# Mutations in a minibinder against a bacterial L-threonylcarbamoyladenylate synthase

The starting design was a 91-residue minibinder that lay against a bacterial L-threonylcarbamoyladenylate synthase, mainly through its third helix and C-terminal tail. All structures and binding outcomes described here were computed, and none was measured experimentally.

Target sequence: MILSAVKVLRQGGVVAHPTDTCYGLAVDIFNKAALERLYELKGMSQEKPVSILVRSLKEAKEYGEFSKIALDLAARYWPGSLTLVVPRTEKAPVFLNSKQDTIGIRVIVEDWTKNLLEAFGSPLSTTSANKHGQASPYSVAEILVQPDFLIDGGNLDPKNQPSTIVEVIGAQKRILRQGNIVV

Starting binder sequence: DKEEKRAEYKRLNKIFLEKAKKVAKDGKFSSEDSEELYDISMKITGVLREMGASLKARRKALERNRAIISELAKISSSSSSSSHHHHDHYD

Computed backbone of the complex, before any changes:
Amino acid sequence: MILSAVKVLRQGGVVAHPTDTCYGLAVDIFNKAALERLYELKGMSQEKPVSILVRSLKEAKEYGEFSKIALDLAARYWPGSLTLVVPRTEKAPVFLNSKQDTIGIRVIVEDWTKNLLEAFGSPLSTTSANKHGQASPYSVAEILVQPDFLIDGGNLDPKNQPSTIVEVIGAQKRILRQGNIVV
Amino acid sequence: DKEEKRAEYKRLNKIFLEKAKKVAKDGKFSSEDSEELYDISMKITGVLREMGASLKARRKALERNRAIISELAKISSSSSSSSHHHHDHYD
Repeated sequence: MILSAVKVLRQGGVVAHPTDTCYGLAVDIFNKAALERLYELKGMSQEKPVSILVRSLKEAKEYGEFSKIALDLAARYWPGSLTLVVPRTEKAPVFLNSKQDTIGIRVIVEDWTKNLLEAFGSPLSTTSANKHGQASPYSVAEILVQPDFLIDGGNLDPKNQPSTIVEVIGAQKRILRQGNIVV
Repeated sequence: DKEEKRAEYKRLNKIFLEKAKKVAKDGKFSSEDSEELYDISMKITGVLREMGASLKARRKALERNRAIISELAKISSSSSSSSHHHHDHYD
């Protein structure tokens, strides 16, 4: 299942995967056509950003500028349900979140997606596995969009909150979305 | 084209700073004021990006503007109750 998903990702396909929140959609962040296809699948404006999933804080720092506040939050809550929105670095492809000078990054705790990231060996974009504006899916049956491959992680807990999203730019922190993690 | 972008950059900075000064003078920092300042800040960095400004230059502008907004927010915390819930752009 993981090897098939990696093959699809390397071909520019969209993979649905479980998370510790809801089911998500992933593509290779270095594949412009795959990102465009993700936005089309979502029915989502190019102005809307997506987050990236990385394997570690070390990898996160390649794609985002982590001030002391951001490093402290990452050390405390990663792996976990926290997304940090930080200034982008040159390593982030210019077509990823092209309307933003920031990037949302997360080190996820869920086992299927962790294994997918390790096997793929590079960051993945992620967003919920639904049409933009629709309810988040917590089971395969609730995934109404059509990915190129689906990792069936079973039924997720419908009480799962979305990740907490914190913007950290220099010494300034603001909460963009409140999930379970309180910062 | 670049001359037009430079004029827009200067215009947006003037608007941002005039708004920030008005909020400071009035001693009130509403959620509407906050959203407006954040939007102008995003437009400033957007114009810098279109002008080909370096990531370092764009980061400095972003940090400066966030620092100004953070100072204004201290006015609000001295008088107001619940925190502003910001609609995030992430699914």

Along binder helix 3, Leu55 rested on the target's Arg88–Glu90 loop, and Leu62 and Glu63 touched target Ile169. Binder Arg58, Arg59 and Arg66 formed salt bridges with target Asp101, Glu65 and Glu167, respectively. From helix 2, binder Arg49 also reached target Asp101, and Tyr38 hydrogen-bonded to target Arg174. In the tail, Tyr90 nestled among target Pro49, Val50, Ser51, Val85 and Ile165. Every mutation below was made in the binder, on the running best at the time.

## 1. Position 76

Mutant p.Ser76Ala was predicted to enhance target binding and became the running best. Neither serine nor alanine at this loop position made lasting contact with the target, so the contacts did not explain the gain.

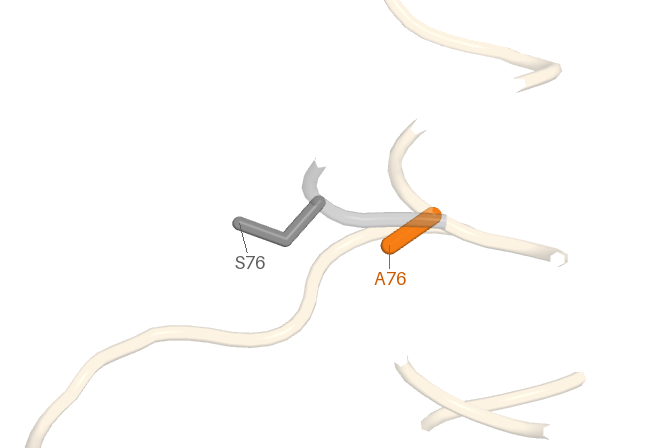
The site of p.Ser76Ala, with the old side chain in gray and the new one in orange; target residues, blue in close-ups, are too distant to appear. Only one of the repeated predictions is pictured each time, with dashes for its possible hydrogen bonds; some don't hold up in repeat predictions, and the text doesn't count them.

## 2. Positions 66 and 67

Relative to the running best, p.Arg66Asn with p.Ala67Met was predicted to bind far worse, and the complex could not be modelled reliably. Arg66 had paired with target Glu167 and lain against Ile169 and Gln172, although near the like charge of Arg174. Its helix 3 neighbour Ala67 only grazed target Gln172. Short, neutral asparagine may have been unable to span this patch, but the added methionine could also have contributed.

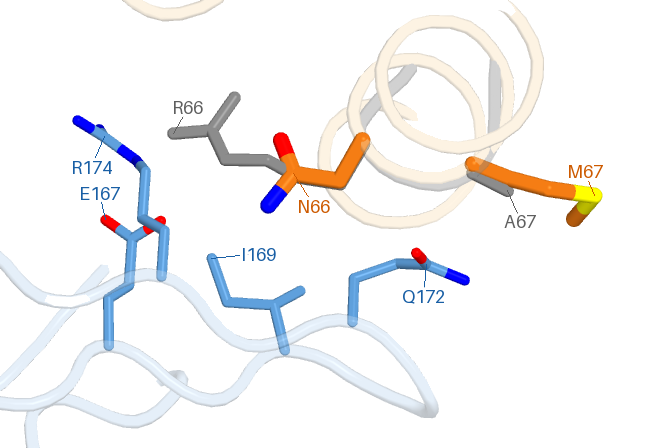
Mutations p.Arg66Asn and p.Ala67Met beside target Glu167, Ile169, Gln172 and Arg174.

## 3. Positions 63 and 66

In terms of predicted binding, p.Glu63Asp with p.Arg66Phe made the binder far inferior to the running best. No dependable binding geometry emerged. Aspartate shortened a side chain that had touched target Ile169, and phenylalanine offered no polar group to target Glu167. Either could have been responsible.

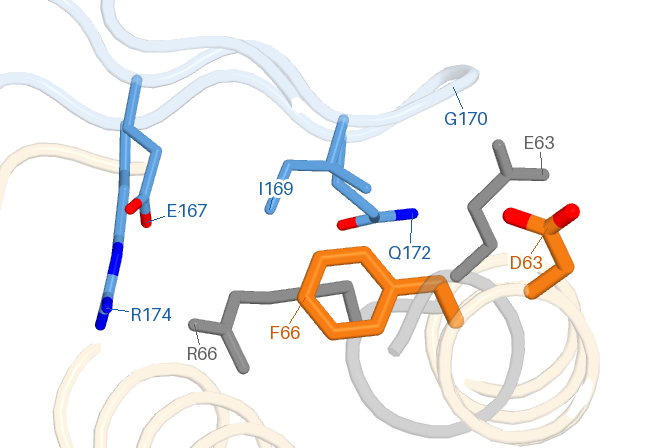
Mutations p.Glu63Asp and p.Arg66Phe near target Glu167, Ile169, Gly170, Gln172 and Arg174.

## 4. Positions 66 and 67

With p.Arg66Leu and p.Ala67His, the binder was predicted to rank far below the running best, and its placement was uncertain. Leucine could not replace the salt bridge to target Glu167, while histidine added bulk near target Gln172. Their effects were not separated.

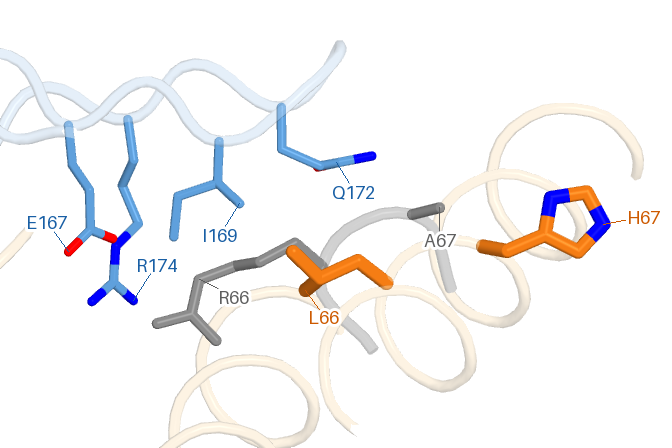
Mutations p.Arg66Leu and p.Ala67His beside target Glu167, Ile169, Gln172 and Arg174.

## 5. Position 59

Mutant p.Arg59Gln showed greatly diminished binding in the prediction, with no trustworthy complex. In the running best, Arg59 lay against target Glu65 and Pro87, formed a salt bridge with Glu65 and hydrogen-bonded to the Arg88 backbone. Glutamine is shorter and uncharged, suggesting that this site depended on reach and positive charge.

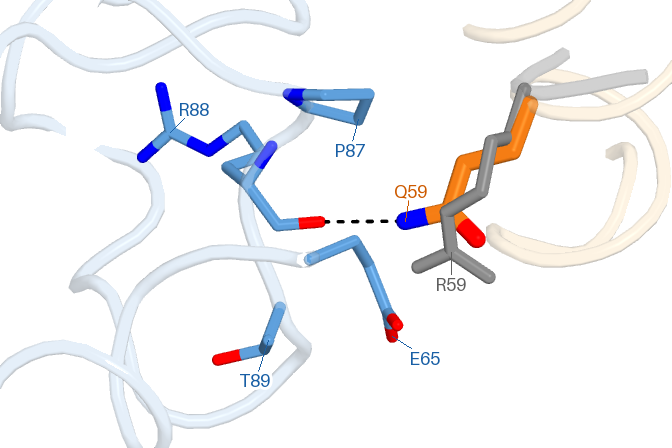
Mutation p.Arg59Gln near target Glu65, Pro87, Arg88 and Thr89.

## 6. Position 63

Relative to the running best, p.Glu63Lys was expected to bind worse. Lysine kept the contact with target Ile169 and gained a salt bridge to target Glu65. However, binder Arg59 no longer nestled against Glu65, and binder Ser70 lost its hydrogen bond to target Gln172. The new ion pair apparently did not make up for these disturbances.

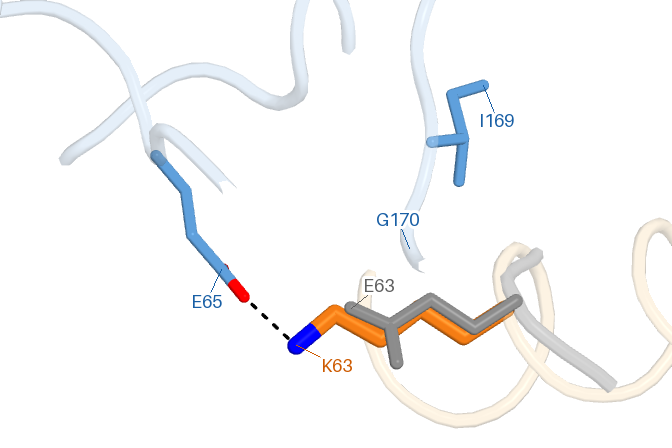
Mutation p.Glu63Lys near target Glu65, Ile169 and Gly170.

## 7. Positions 62 and 66

The pair p.Leu62Ile and p.Arg66Phe made the binder far inferior to the running best in modelled binding, leaving its position unresolved. Both original residues had touched target Ile169. Isoleucine's branching near the backbone may have fitted poorly, but phenylalanine was shared with mutant 3, making the lost polar contact with target Glu167 a plausible common cause.

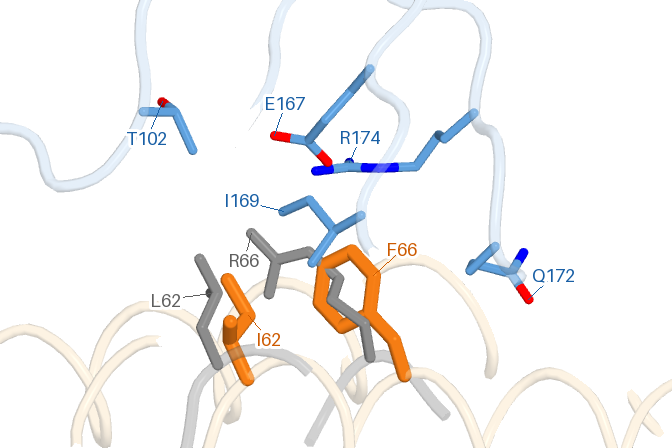
Mutations p.Leu62Ile and p.Arg66Phe near target Thr102, Glu167, Ile169, Gln172 and Arg174.

## 8. Positions 55 and 59

With p.Leu55Asp and p.Arg59Lys, the binder was expected to bind far more weakly than the running best. No credible arrangement was obtained. Aspartate replaced the nonpolar surface that had met target Arg88, Thr89 and Glu90. Lysine kept a positive charge for target Glu65 but lacked arginine's branched hydrogen-bonding tip.

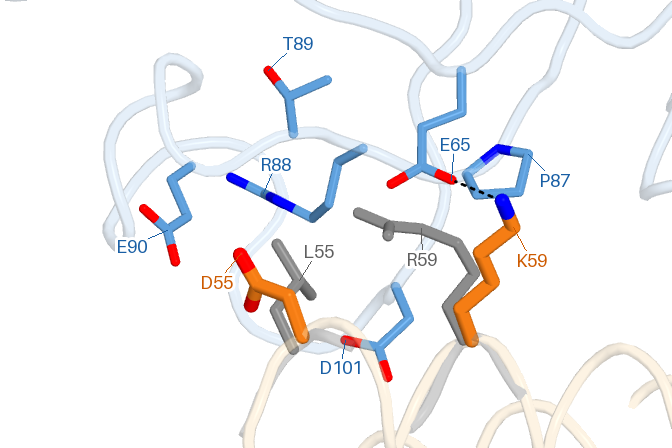
Mutations p.Leu55Asp and p.Arg59Lys near target Glu65, Pro87, Arg88, Thr89, Glu90 and Asp101.

## 9. Position 55

Mutant p.Leu55Asp sharply diminished predicted binding and gave no reliable complex. This mutation was thus sufficient for a loss like that of mutant 8. It probably removed useful nonpolar contact with the target loop while placing a negative charge near target Glu90.

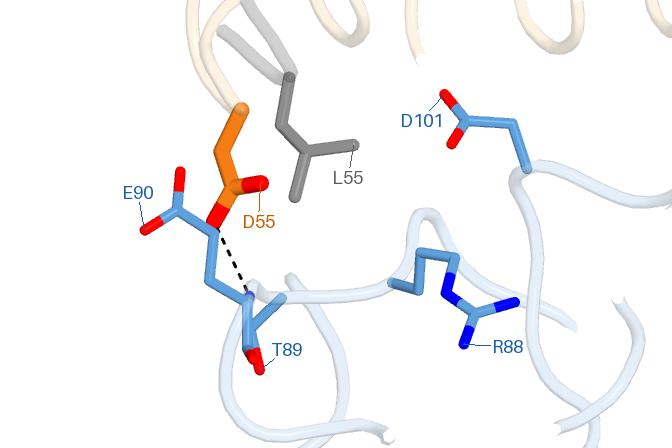
Mutation p.Leu55Asp beside target Arg88, Thr89, Glu90 and Asp101.

## 10. Position 38

Relative to the running best, p.Tyr38Phe was computed to bind far worse, and its docking was uncertain. Tyr38, on helix 2, had leaned against target Arg174. Only the hydroxyl was removed, which implied that this group mattered. Yet the hydrogen bond seen in the starting design was absent from the running best, so the contacts did not fully explain the loss.

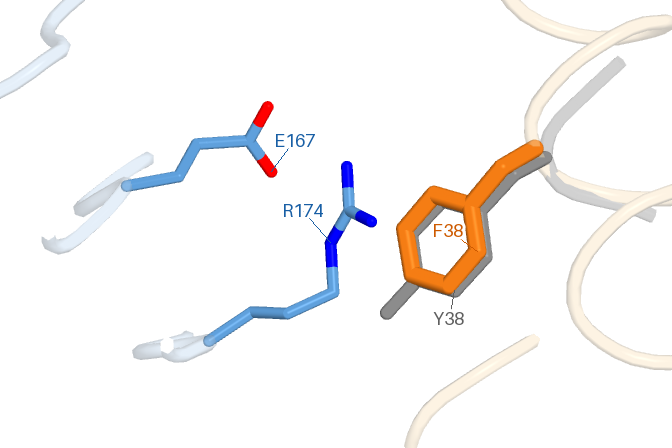
Mutation p.Tyr38Phe near target Glu167 and Arg174.

## 11. Positions 59 and 66

In terms of expected binding, p.Arg59Lys with p.Arg66Leu left the binder far inferior to the running best. The partners could not be placed together with confidence. The arginines serving target Glu65 and Glu167 were both replaced, and leucine could form no salt bridge, although neither mutation could be blamed individually.

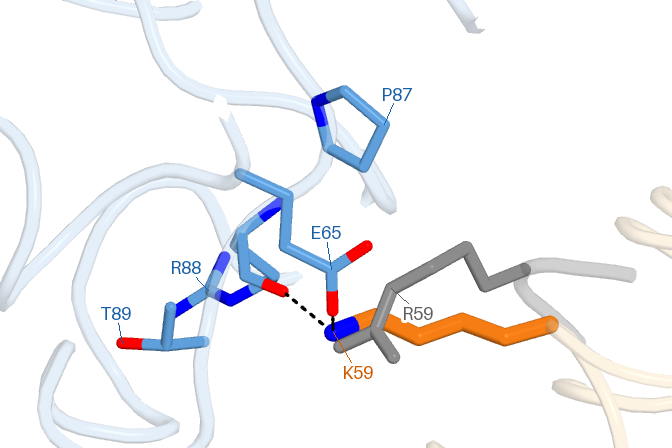
Mutation p.Arg59Lys near target Glu65, Pro87, Arg88 and Thr89.

## 12. Positions 63 and 66

With p.Glu63Lys and p.Arg66Tyr, the binder was predicted to rank alongside the running best, which was retained. Tyr66 lay across target Glu167, Ile169 and Gln172, hydrogen-bonding to both Glu167 and Arg174 without arginine's charge repulsion. Lys63 again paired with target Glu65, and binder Arg59 again lost its close fit there. In the tail, His86 gained contact with target Leu176, and Tyr90 with target Ser51. Since p.Glu63Lys alone had been unfavorable, tyrosine appeared to offset its cost.

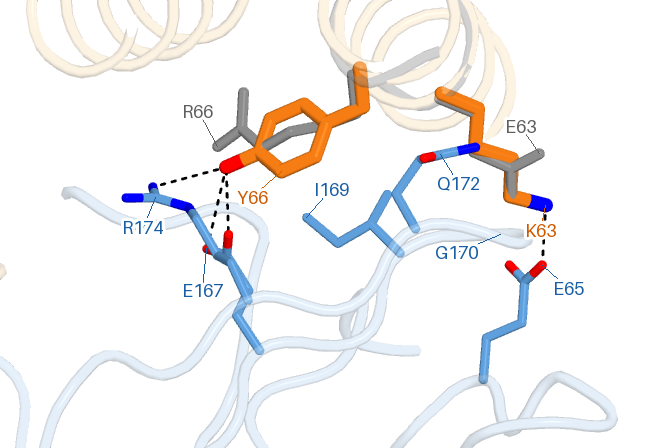
Mutations p.Glu63Lys and p.Arg66Tyr near target Glu65, Glu167, Ile169, Gln172 and Arg174.

## 13. Positions 29 and 59

Mutant p.Phe29Met with p.Arg59Lys diminished predicted binding. Loop position 29 stayed clear of the target. Lys59 preserved the salt bridge to target Glu65 and the contact with Pro87, but not the hydrogen bond to the Arg88 backbone. That loss may have outweighed binder Tyr90's added contact with target Ser51, although an indirect effect of Met29 remained possible.

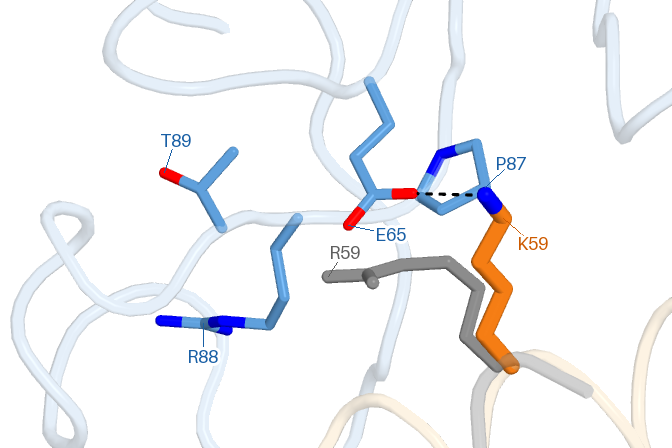
Mutation p.Arg59Lys beside target Glu65, Pro87, Arg88 and Thr89.

## 14. Positions 55 and 59

Relative to the running best, p.Leu55Asn with p.Arg59Gln was predicted to bind far worse. Asn55 hydrogen-bonded to the target Arg88 backbone and touched Glu90, but gave up leucine's broader fit on the loop. Gln59 still touched target Glu65 and Pro87, without its predecessor's salt bridge or hydrogen bond. New contacts from binder Thr45 to target Asp101 and binder Asp91 to target His132 apparently did not compensate. The outcome resembled that of p.Arg59Gln alone, leaving asparagine's effect unclear.

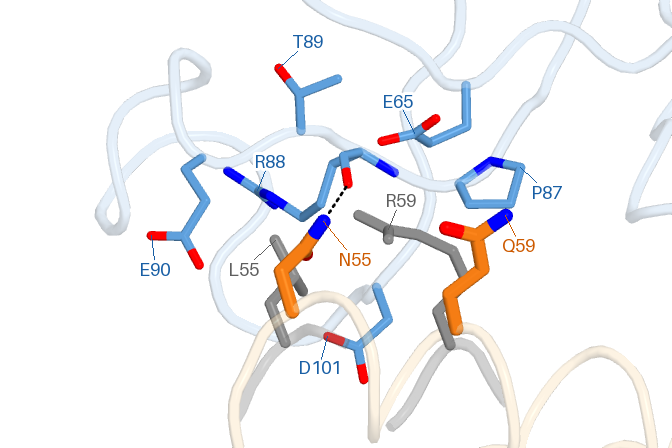
Mutations p.Leu55Asn and p.Arg59Gln near target Glu65, Pro87, Arg88, Thr89, Glu90 and Asp101.

## 15. Position 62

In terms of modelled binding, p.Leu62Met put the binder on par with the running best, and it was not adopted. The longer, flexible methionine kept the contact with target Ile169 and reached Asp101 and Thr102, while binder Tyr90 gained contact with target Ser51. The wider footprint brought no clear advantage.

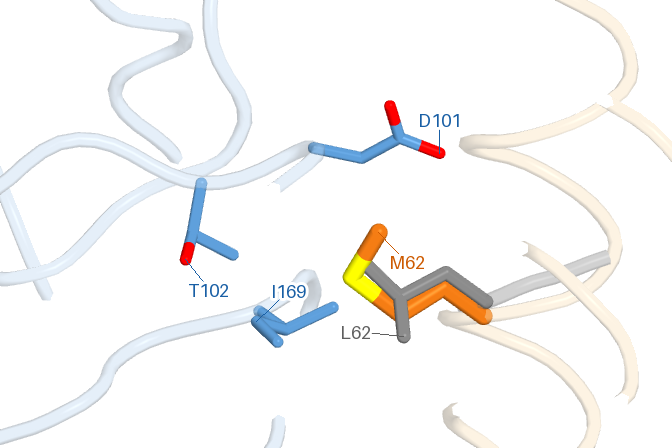
Mutation p.Leu62Met among target Asp101, Thr102 and Ile169.

## 16. Positions 61 and 66

With p.Ala61Val and p.Arg66Tyr, the binder was predicted to rank above the running best, and both were carried forward. Position 61, on helix 3, had no persistent target contact before or after. Tyr66 again covered target Glu167, Ile169 and Gln172, trading the salt bridge for hydrogen bonds to Glu167 and Arg174. A neutral hydroxyl plausibly suited these opposite charges, consistent with the poor results of the phenylalanine-containing mutants. A contribution from valine could not be excluded.

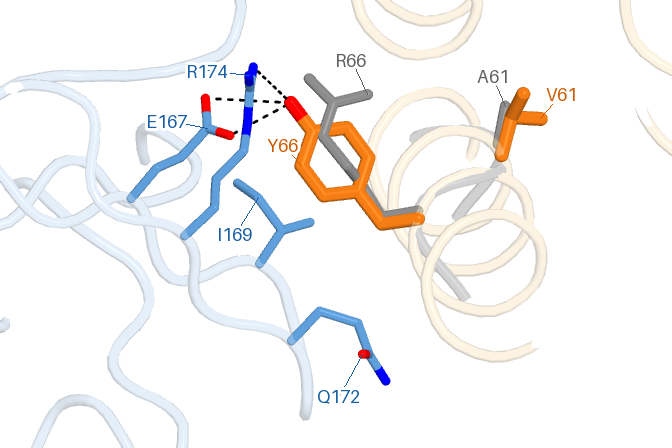
Mutations p.Ala61Val and p.Arg66Tyr, shown with target Glu167, Ile169, Gln172 and Arg174.

## 17. Positions 50 and 62

Mutant p.Glu50Asp with p.Leu62Met enhanced predicted binding and became the running best. Met62 extended from target Ile169 to Pro87 and Thr102. Position 50, on helix 2, did not engage the target, although neighbouring Arg49 lost a hydrogen bond to the target Ser98 backbone. Because methionine alone had made little difference earlier, the gain could have reflected Asp50, the new Val61 and Tyr66 background, or their combination with Met62.

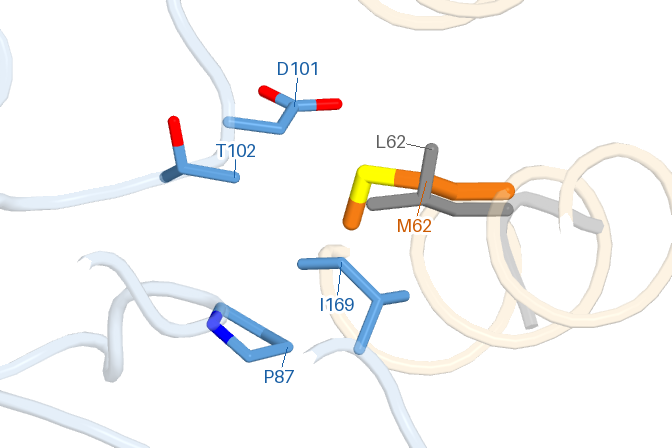
Mutation p.Leu62Met among target Pro87, Asp101, Thr102 and Ile169.

## 18. Positions 64 and 84

Relative to the running best, p.Arg64Ala with p.His84Pro was expected to bind worse. Neither position, in helix 3 and the tail respectively, held a steady target contact before or after, so the contacts offered no explanation. Proline may have restricted the tail's shape, but this was not isolated.

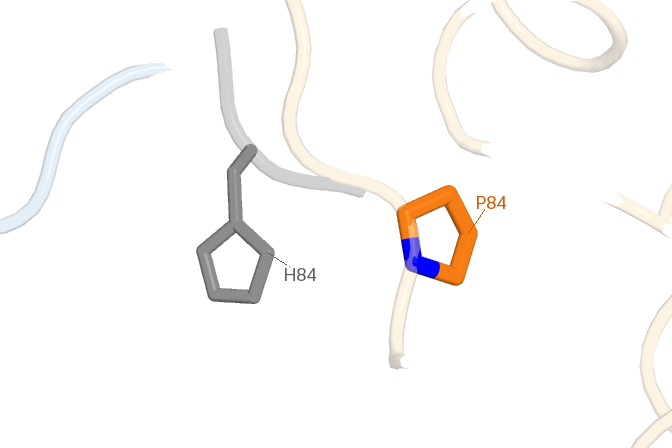
The site of p.His84Pro, with the old binder laid onto the new pose and no target residue close enough to draw.

## The final design and the target's preferences

Mutant 17 was the best design overall, carrying p.Glu50Asp, p.Ala61Val, p.Leu62Met, p.Arg66Tyr and p.Ser76Ala. It was predicted to bind far better than the starting design, with a confidently modelled interface.

Final binder sequence: DKEEKRAEYKRLNKIFLEKAKKVAKDGKFSSEDSEELYDISMKITGVLRDMGASLKARRKVMERNYAIISELAKIASSSSSSSHHHHDHYD

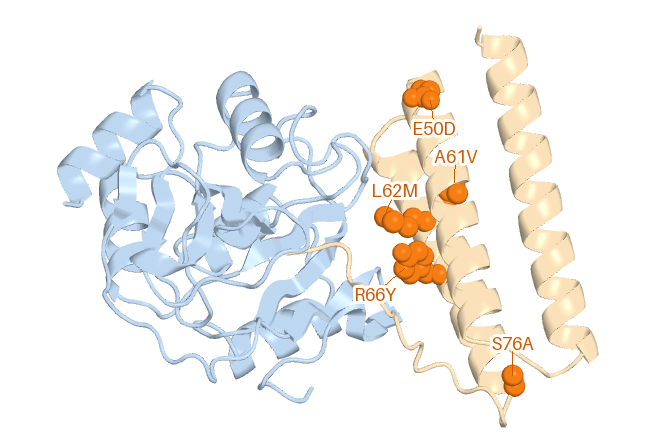
The final complex, with the target in pale blue, the binder in pale orange and the side chains that differ from the start as orange spheres.

Binder Arg49 and Arg58 remained paired with target Asp101, and Ser70 hydrogen-bonded to target Gln172. In the tail, Tyr90 kept its largely nonpolar niche, while Asp88 and Asp91 formed salt bridges with target Arg177 and Lys42. These positions were never mutated, so their importance was inferred from structure alone.

Among the tested positions, the predictions favored nonpolar leucine at 55 against the target's Arg88–Glu90 loop, arginine at 59 for target Glu65, and methionine or leucine at 62 against target Ile169. They favored tyrosine at 38 beside target Arg174, and at 66, where it could hydrogen-bond to both Glu167 and Arg174. They disfavored aspartate at 55, glutamine at 59, phenylalanine at 38 and lysine alone at 63. With less certainty, since these appeared only in double mutants, they also disfavored lysine at 59 and asparagine, leucine or phenylalanine at 66.